User: The target is a nuclease from Alphaproteobacteria, and the binder is an antibody Fv.
Target sequence: MNLALALLAALSLTVTDGDTVRLGDERIRLIGVDTPEVRRPKCKAEKMLGDRATIYVKARLATAKDVQINRDGVDRYGRTLAHVVLDGEDLGKALIDAGLGMEYYGGRRGWKWC
Starting heavy and light chains: VH: EVQLQESGPSLVKPSQTLSLTCSVTGDSVTSGYWSWIRKFPGNKLEYMGYINFNGDTYYHPSLKSRISITRDTSKNQYYLQLNSVTTEDTATYYCASARSGVWGAGTTVTVSS VL: DIVLTQSPATLSVTPGDSVSLSCRASQSVFDLLHWYQQKSHESPRLLIKYASTRQSGIPSRFSGSGSGTDFTLSINSVETEDFGMYFCQQVFDLPYTFGGGTKLEIK

Computed backbone of the complex, before any changes:
């Protein structure tokens, strides 16, 4: 049995919002992307874009064949920092390419969703 | 290799319940999303719903009052139940894996007196 | 529901021709669009996932392009086994929906 297939068969991700997913109790923050807030949005446009980003991630996870989580650290809130790769494509990059997220590696944000 | 096979009756009378089984090999019904889709005469496809890894279900709004999707993880099977059928439910029914993109062979169900 | 409109409804060609099949969505589905082939008395076969990613085992003469609302399935040099129905499916928003299909038939 291929070890990578055994690990992928155990992965069942749920979605919190566009840049945050869960594997059971593990909260996973996507590296390299920021998406609009859905819980406390600053405006209607942020809420709408955040809802679309959340739907996009749910749809990608529902139809992905191969899911790989490349963990790289933990943030100060206890979330695992990771790249989530779906069928060979980084989910953070997919969000950015779709216009549902901005490139982000921490620090000051240079954009506004409103 | 993922394989899906539908089984159940080919003829059902109006007002009865249609019950179909999808038998899955090569993957586990406890992982990913497992769908039912039907193809009407005239080649129109309709996504009916799914059951996922958590046992959560989605049902097409037009079917929500009549449809149930369940699974038996020990048999690696999932099921479609469609209550109160009419002739408009005559179709070929497919089960499908969202993860692999693989569909079963399909089973044609005729609803007729 | 997101409506997918496929055109043309029927496409008559000679083996060796190159063809393009269109799928247009009533709203953006981003890249969340799949293409299927279905031959008579067979189940649908996934050709292209996520608009442009060819499924394992699908010949390289099949390719997909597009995003948002306009999508194309291209077949370079049609072979006799390619005749049949082609469907697009959006997997962005529930209920997931299918196009009405394009029949590819021999001229």
């Amino acid at each position: 049995m291929n070890l990578a297939l055994a690990l992928l068969a155990a992965l069942s991700l749920t979605v919190t919002d566009g840049d945050t997913v869960r594997l059971g109790d593990e909260r996973i923050r996507l590296i390299g992307v920021d998406t609009p807030e859905v819980r406390r949005p600053k405006c209607k446009a942020e809420k709408m874009l955040g809802d679309r980003a959340t739907i996009y991630v749910k749809a990608r996870l529902a139809t992905a064949k191969d899911v790989q989580i490349n963990r790289d650290g933990v943030d100060r809130y206890g979330r695992t920092l990771a790249h989530v790769v779906l069928d060979g494509e980084d989910l953070g990059k997919a969000l950015i390419d779709a216009g549902l997220g901005m490139e982000y590696y921490g620090g000051r944000r240079g954009w506004k969703w409103c | 290799e993922v394989q899906l096979q539908e089984s159940g009756p080919s003829l059902v009378k109006p007002s009865q319940t249609l019950s179909l089984t999808c038998s899955v090999t090569g993957d586990s019904v406890t992982s990913g999303y497992w769908s039912w889709i039907r193809k009407f005469p005239g080649n129109k496809l309709e996504y009916m719903g799914y059951i996922n890894f958590n046992g959560d279900t989605y049902y097409h709004p037009s079917l929500k009052s009549r449809i149930s999707i369940t699974r038996d993880t020990s048999k690696n099977q999932y099921y479609l139940q469609l209550n109160s059928v009419t002739t408009e439910d005559t179709a070929t029914y497919y089960c499908a894996s969202a993860r692999s993109g693989v569909w079963g062979a399909g089973t044609t169900v005729t609803v007729s007196s | 529901d997101i409506v997918l409109t496929q055109s043309p409804a029927t496409l008559s060609v000679t083996p060796g021709d190159s063809v393009s099949l269109s799928c247009r969505a009533s709203q953006s589905v981003f890249d969340l669009l799949h293409w299927y082939q279905q031959k008579s008395h067979e189940s649908p076969r996934l050709l292209i996932k996520y608009a442009s990613t060819r499924q394992s085992g699908i010949p390289s003469r099949f390719s997909g392009s597009g995003s948002g609302t306009d999508f194309t399935l291209s077949i370079n040099s049609v072979e006799t086994e390619d005749f049949g129905m082609y469907f697009c499916q959006q997997v962005f928003d529930l209920p997931y929906t299918f196009g009405g299909g394009t029949k590819l038939e021999i001229k």
Every structure and every binding effect discussed here is computed, and none has been measured. Residues are counted straight along each chain, not by an antibody scheme. Round one makes two light-chain changes, Leu32Tyr and Tyr96Phe. Leu32, in the first CDR loop, lies against the target's Tyr56 and Arg60; Tyr96, in the third, has no steady contact with the target. Do the changes give this binder better affinity than the starting design has?

Advisor: No, much poorer affinity is predicted, so the starting design stays the current lead. The model can't place the changed antibody with confidence, so there are no new contacts to read. Perhaps the larger, more polar Tyr32 suits the space beside Tyr56 and Arg60 less well than Leu, but the two changes aren't separated.

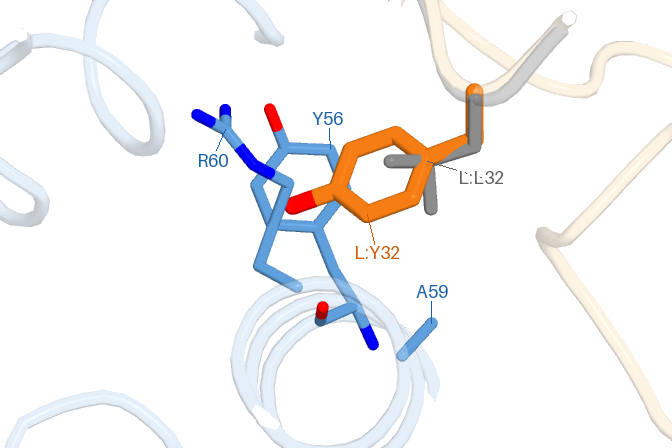
Light-chain Leu32Tyr laid onto the earlier pose, with the old side chain gray, the new one orange and the target's Tyr56, Ala59 and Arg60 blue. These views use one predicted model apiece and draw its polar contacts as dashes; only those that persist from model to model count as bonds in the text.

User: Round two is light-chain Phe92Val. Phe92 sits in the third CDR loop and rests on the target's Ile55. How does the change affect binding?

Advisor: It is neutral: predicted binding is about unaltered, and the current lead keeps Phe92. Val92 only grazes the target's Arg52 and Ile55, as a smaller side chain might. Nearby, light-chain Asp93 gains a salt bridge with Arg52, while light-chain Lys49 loses its own with the target's Asp87. Those shifts may roughly cancel.

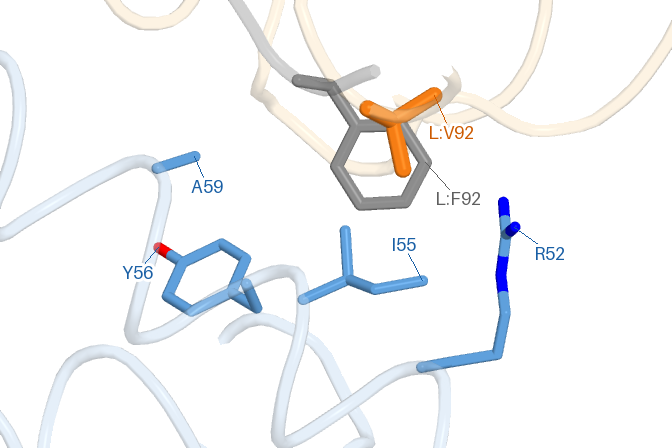
Light-chain Phe92Val beside the target's Arg52, Ile55, Tyr56 and Ala59.

User: Round three goes the other way in size at that position, pairing light-chain Phe92Trp with light-chain Leu32Phe. Phe92 still covers Ile55, and Leu32 still covers Tyr56 and Arg60. Would the binder bind better or worse?

Advisor: Much worse, according to the prediction, so neither change is kept. Again no trustworthy pose emerges, and the contacts can't say which change is to blame. Tyr and Phe at position 32 have now both appeared in failed pairs, so a bulky ring there may be a poor fit.

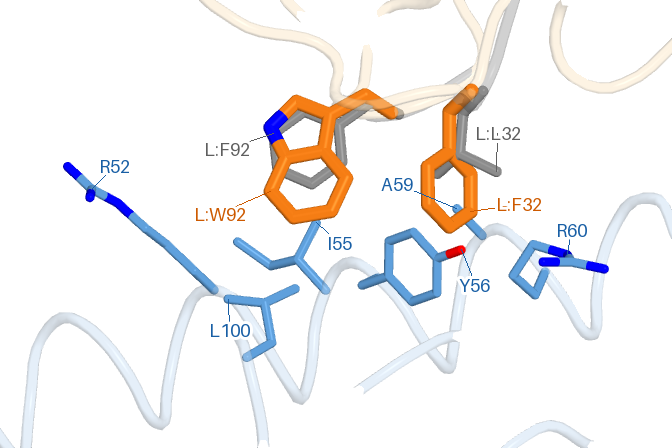
Light-chain Leu32Phe and Phe92Trp laid onto the earlier pose, near the target's Arg52, Ile55, Tyr56, Ala59, Arg60 and Leu100.

User: Round four is light-chain Val91Ile, in the third CDR loop. Val91 touches the target's Thr63. Does Ile give better affinity than the current lead has?

Advisor: Yes, better affinity is predicted, and Val91Ile joins the current lead. Ile91 stays on Thr63, and heavy-chain Ser31 now reaches the target's Leu11. A likely reason is that Ile is slightly larger than Val and equally greasy, so it can cover a little more without changing the chemistry.

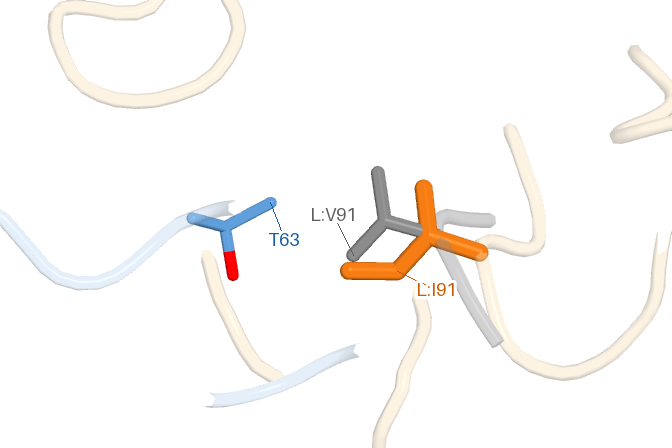
Light-chain Val91Ile against the target's Thr63.

User: Round five moves to the heavy chain with Ser31Tyr and Phe53Ile. Ser31, in the first CDR loop, touches Leu11 of the target; Phe53, in the second, covers Leu11, Ser12 and Thr14. What is the effect on binding?

Advisor: Unfavourable: binding is predicted to suffer badly, and both changes are dropped. Tyr31 does gain ground, touching the target's Leu8 and Leu11, but Ile53 keeps only Leu11. The smaller Ile probably covers less than Phe did, though that hardly accounts for so large a drop, and the pair can't be split.

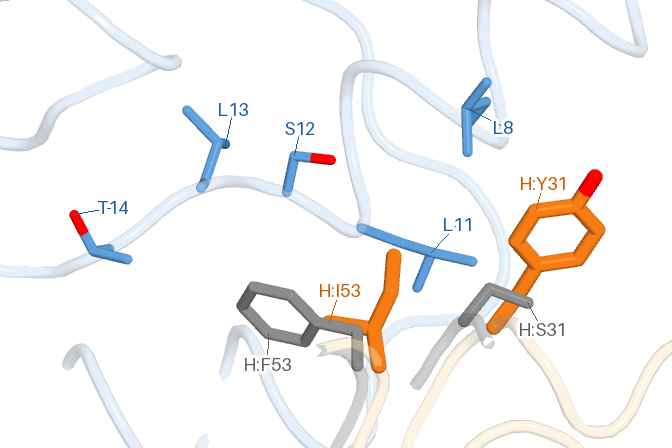
Heavy-chain Ser31Tyr and Phe53Ile near the target's Leu8, Leu11, Ser12, Leu13 and Thr14.

User: Round six is heavy-chain Gly32Phe with Arg99Val. Gly32, in the first CDR loop, just brushes the target's Leu11. Arg99, in the third, lies over Leu11 and Thr63. Better or worse?

Advisor: Much worse, by the prediction, and the current lead is unchanged. Phe32 settles on the target's Lys65, and Val99 touches Thr63, Ala64 and Lys65, while heavy-chain Phe53 lets go of Thr14. The new side chains have plenty of contact, so the contacts don't explain the loss.

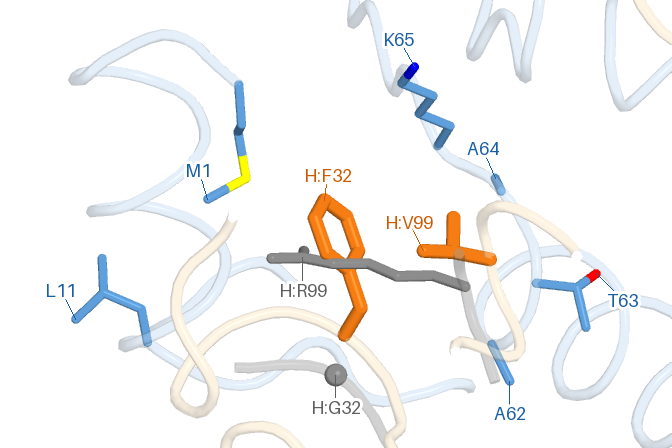
Heavy-chain Gly32Phe and Arg99Val near the target's Met1, Leu11, Ala62, Thr63, Ala64 and Lys65.

User: Round seven combines heavy-chain Phe53Asp and Ala98Leu. Phe53 covers Leu11, Ser12 and Thr14 of the target, and Ala98, in the third CDR loop, only skims Ala62 and Thr63. Is affinity better than the current lead's?

Advisor: Yes, better affinity is predicted, and both changes are carried forward. Leu98 now sits firmly on Thr63, while Asp53 just grazes Ala10, Leu11 and Ser12. Heavy-chain Ser31 and Arg99 let go of Leu11, and light-chain Phe30 picks up Arg52. The larger, greasy Leu98 may be what helps, but neither change was tried alone.

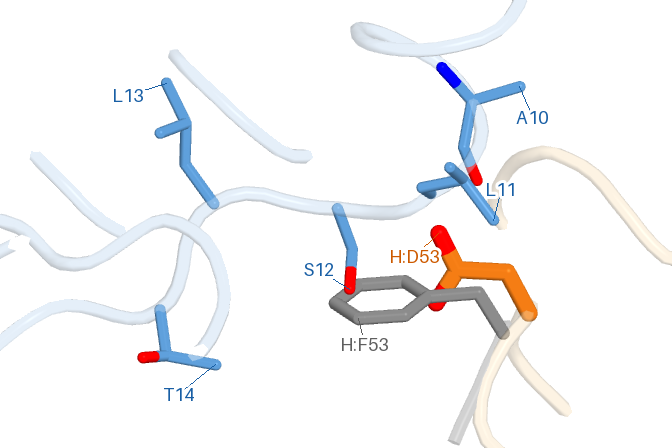
Heavy-chain Phe53Asp near the target's Ala10, Leu11, Ser12, Leu13 and Thr14.

User: Round eight is heavy-chain Ser31Asn. In the current lead, Ser31 has no steady contact with the target. How does binding respond?

Advisor: It is neutral: predicted binding stays about the same, so Ser31 remains. The longer Asn31 does reach the target's Leu11, but a polar side chain on a greasy one probably gains little.

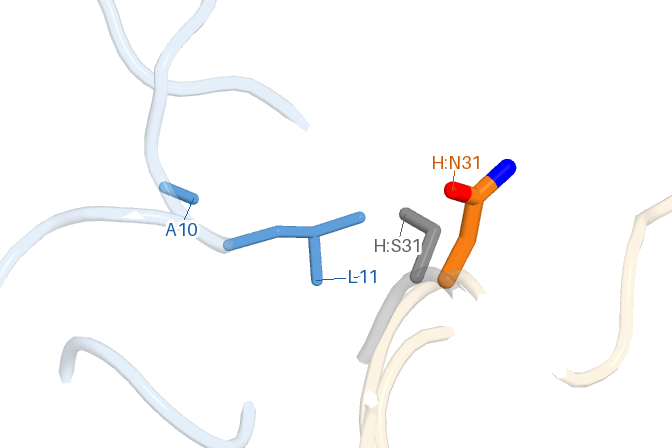
Heavy-chain Ser31Asn near the target's Ala10 and Leu11.

User: Round nine trims two heavy-chain residues in the first CDR loop, Ser31Ala and Tyr33Val. Ser31 is still free of steady contact, while Tyr33 lies on the target's Ala62. Would the binder bind better or worse?

Advisor: Worse, the prediction says, and neither change is adopted. Ala31 touches nothing steadily, and Val33 still rests on Ala62. Val is smaller than Tyr and has no ring, so it probably covers Ala62 less fully, though the two changes came together.

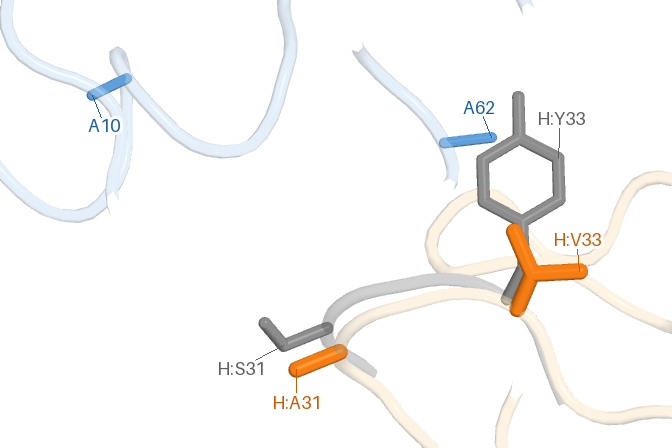
Heavy-chain Ser31Ala and Tyr33Val near the target's Ala10 and Ala62.

User: Round ten returns to light-chain position 32 with Leu32Met, on its own. Leu32 covers the target's Tyr56 and Arg60. Does Met improve on the current lead?

Advisor: No, poorer affinity is predicted, and Leu32 stays. Oddly, Met32 touches Tyr56, Ala59 and Arg60, one residue more than Leu did. Light-chain Asp31 also gains a salt bridge with Arg60, while light-chain Phe92 loses Arg52. On balance the contacts don't explain the result. It does show that a greasy side chain of similar size isn't automatically a substitute here.

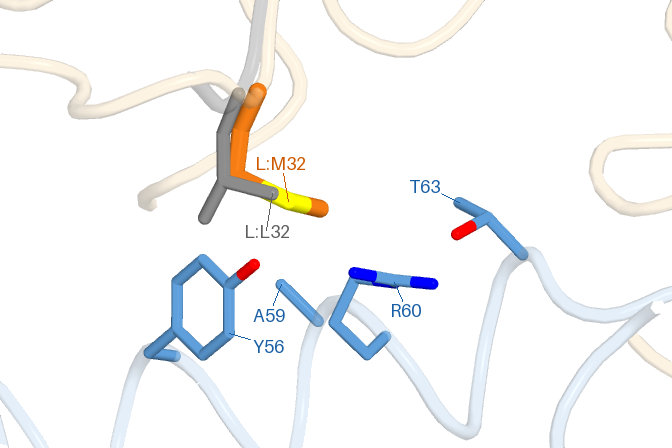
Light-chain Leu32Met against the target's Tyr56, Ala59, Arg60 and Thr63.

User: Round eleven pairs heavy-chain Asp53Ser with light-chain Lys49Asp. Asp53 just grazes Ala10, Leu11 and Ser12 of the target. Lys49, a framework residue, sits at the edge of the target's Asp87. What happens to binding?

Advisor: Unfavourable: a large loss is predicted, and the current lead keeps Asp53 and Lys49. Ser53 actually gains a hydrogen bond to the backbone of Leu11, while Asp49 merely brushes the target's Lys65. The likelier trouble is the reversed charge at position 49, which puts a negative residue where a positive one faced Asp87, but the pair leaves that unproven.

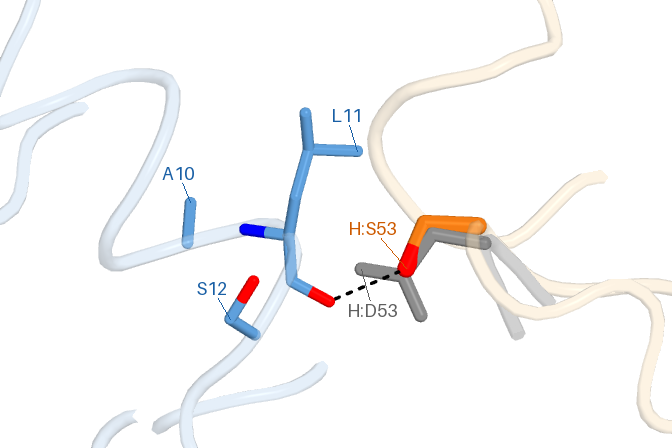
Heavy-chain Asp53Ser near the target's Ala10, Leu11 and Ser12.

User: Round twelve changes heavy-chain Leu98Phe and light-chain Tyr50Arg. Leu98 rests on the target's Thr63. Tyr50, in the second light-chain CDR loop, covers Arg60 and Thr63 and hydrogen-bonds to Thr63. Better or worse?

Advisor: Worse, on the model's reckoning, and both changes are left out. Phe98 covers Ala62 as well as Thr63, but Arg50 lies against the target's Arg60 and loses Thr63. Two positive charges side by side should repel, which is a plausible cause, though Phe98 can't be cleared.

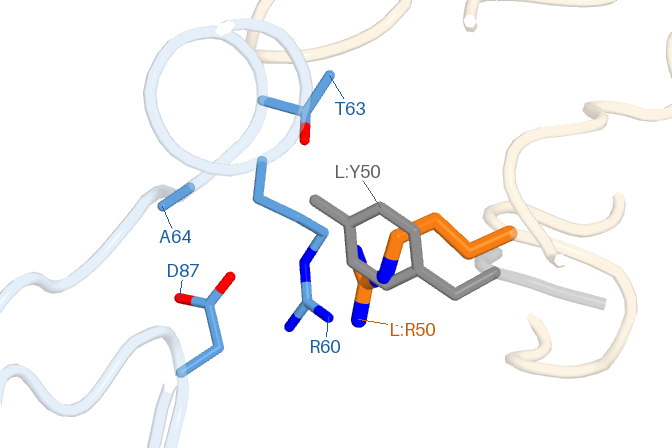
Light-chain Tyr50Arg near the target's Arg60, Thr63, Ala64 and Asp87.

User: Round thirteen is heavy-chain Arg99Thr with light-chain Leu32Gly. Arg99 now lies along the target's Ala64 and Lys65, and Leu32 covers Tyr56 and Arg60. Does this pair give better affinity?

Advisor: No, far poorer affinity is predicted, and the current lead stands. No reliable pose comes back, so new contacts can't be described. Gly has no side chain to cover Tyr56 and Arg60, and Thr is much shorter than Arg, so lost coverage is a reasonable guess for either or both.

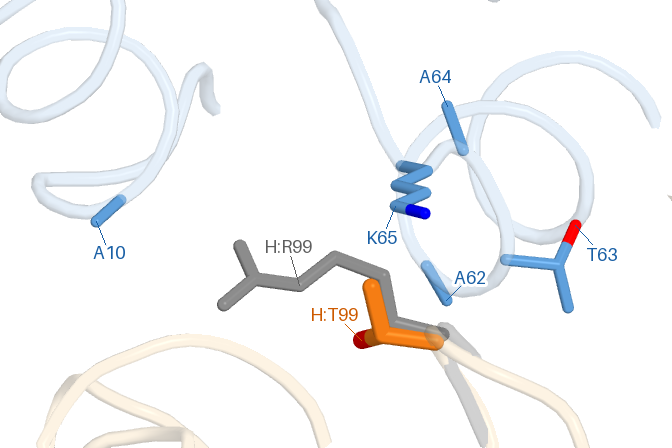
Heavy-chain Arg99Thr laid onto the earlier pose, near the target's Ala10, Ala62, Thr63, Ala64 and Lys65.

User: Round fourteen cuts back one residue on each chain, heavy-chain Tyr33Gly and light-chain Tyr50Ala. Tyr33 lies on Ala62 of the target; Tyr50 covers Arg60 and Thr63 and hydrogen-bonds to Thr63. What is the effect?

Advisor: Unfavourable: binding is predicted to weaken, and both Tyr residues stay. Neither Gly33 nor Ala50 keeps a steady contact, and heavy-chain Leu98 comes off Thr63. New hydrogen bonds from heavy-chain Arg99 to the backbone of Ala64, and from light-chain Lys49 to that of Thr63, don't appear to make up for it. Lost side-chain coverage is the likely reason.

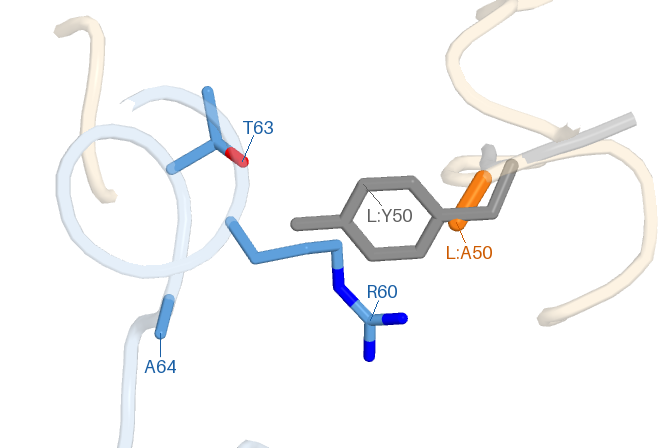
Light-chain Tyr50Ala near the target's Arg60, Thr63 and Ala64.

User: Round fifteen tries light-chain Tyr50Ile together with Phe92Trp. Tyr50 has the contacts just described, and Phe92 covers the target's Arg52 and Ile55. Would binding be better or worse?

Advisor: Better, by the prediction, and both changes enter the current lead. Ile50 keeps Arg60 but gives up Thr63, while Trp92 spans Arg52, Ile55 and Tyr56. Light-chain Asp31 gains a salt bridge with Arg60, and light-chain Lys49 a hydrogen bond to the backbone of Thr63. Trp's larger aromatic surface may well help, but the pair doesn't show how the gain is shared.

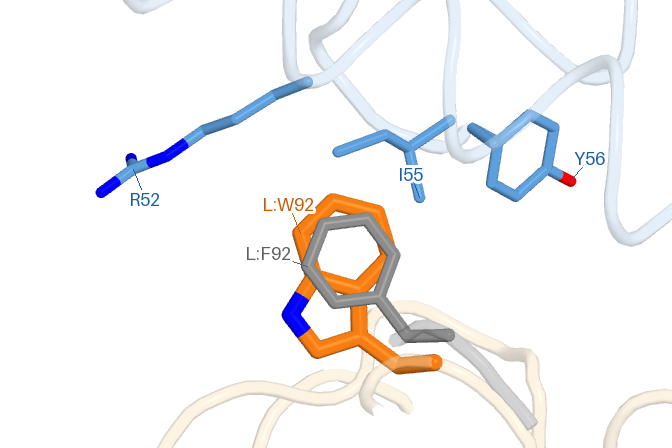
Light-chain Phe92Trp across the target's Arg52, Ile55 and Tyr56.

User: Round sixteen is heavy-chain Ser31Asp. Ser31 barely meets the target's Leu11. Does a negative charge there change affinity?

Advisor: No, about equal affinity is predicted, so Ser31 stays. Asp31 makes no steady contact, and since Ser31 had hardly any to lose, a flat result is unsurprising.

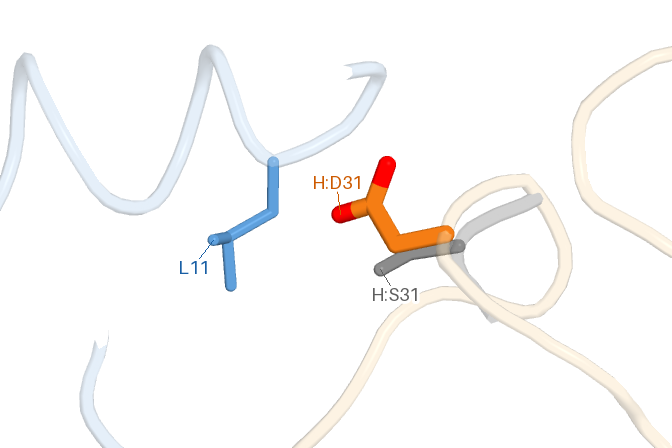
Heavy-chain Ser31Asp near the target's Leu11.

User: Which design is the overall best, then, and how does it differ from the start?

Advisor: It is the lead from round fifteen, with heavy-chain Phe53Asp and Ala98Leu and light-chain Tyr50Ile, Val91Ile and Phe92Trp. It is predicted to bind far better than the starting design.
Final heavy and light chains: VH: EVQLQESGPSLVKPSQTLSLTCSVTGDSVTSGYWSWIRKFPGNKLEYMGYINDNGDTYYHPSLKSRISITRDTSKNQYYLQLNSVTTEDTATYYCASLRSGVWGAGTTVTVSS VL: DIVLTQSPATLSVTPGDSVSLSCRASQSVFDLLHWYQQKSHESPRLLIKIASTRQSGIPSRFSGSGSGTDFTLSINSVETEDFGMYFCQQIWDLPYTFGGGTKLEIK

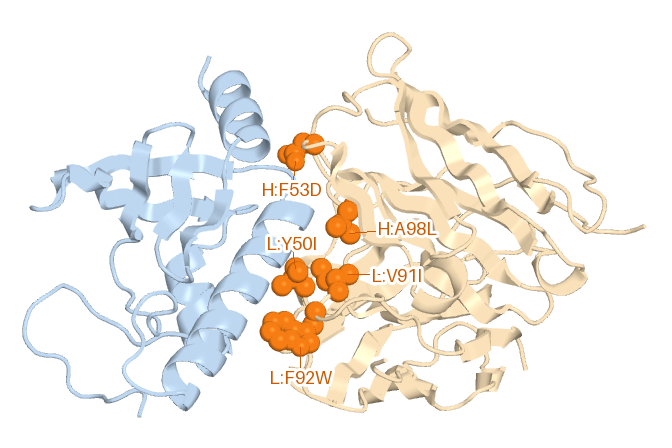
The whole final complex, with the target pale blue, the binder pale orange and the side chains that differ from the start shown as orange spheres.

User: What does this target want from a binder?

Advisor: The predictions favor a mostly greasy light-chain surface over the target's Arg52 to Thr63 stretch, with charges placed to match.

Light-chain position 32 is the strictest. Leu is favored over Met, which was tested alone, and Tyr, Phe and Gly all appeared in pairs that did much worse. At 91, Ile is favored over Val, also from a single change. At 92, a broad aromatic looks useful: Trp is in the best design, though it also appeared in a failed pair with Leu32Phe, and Val did about as well as Phe. At 50, Ile was part of a gain, while Arg, beside the target's Arg60, and Ala were each part of a loss.

Charge matters around these residues. Light-chain Asp31 pairs with Arg60, and light-chain Lys49 with Asp87; reversing Lys49 came with a large loss, though not alone.

On the heavy chain, the predictions favor keeping Tyr33 on Ala62, since Val and Gly there both came with losses. Leu98 on Thr63 came in with a gain, and Phe did not improve on it in its pair. Arg99 is best left alone, as both replacements were in badly failing pairs. Position 53 is unsettled, because every change there had a partner. Position 31 is tolerant: Asn and Asp each changed little.

The things to avoid are large rings or no side chain at light-chain 32, a positive charge against Arg60, a negative one facing Asp87, and trimming side chains that already cover the target. Contact counts alone are a poor guide, since Met32 touched more and was still predicted to bind worse.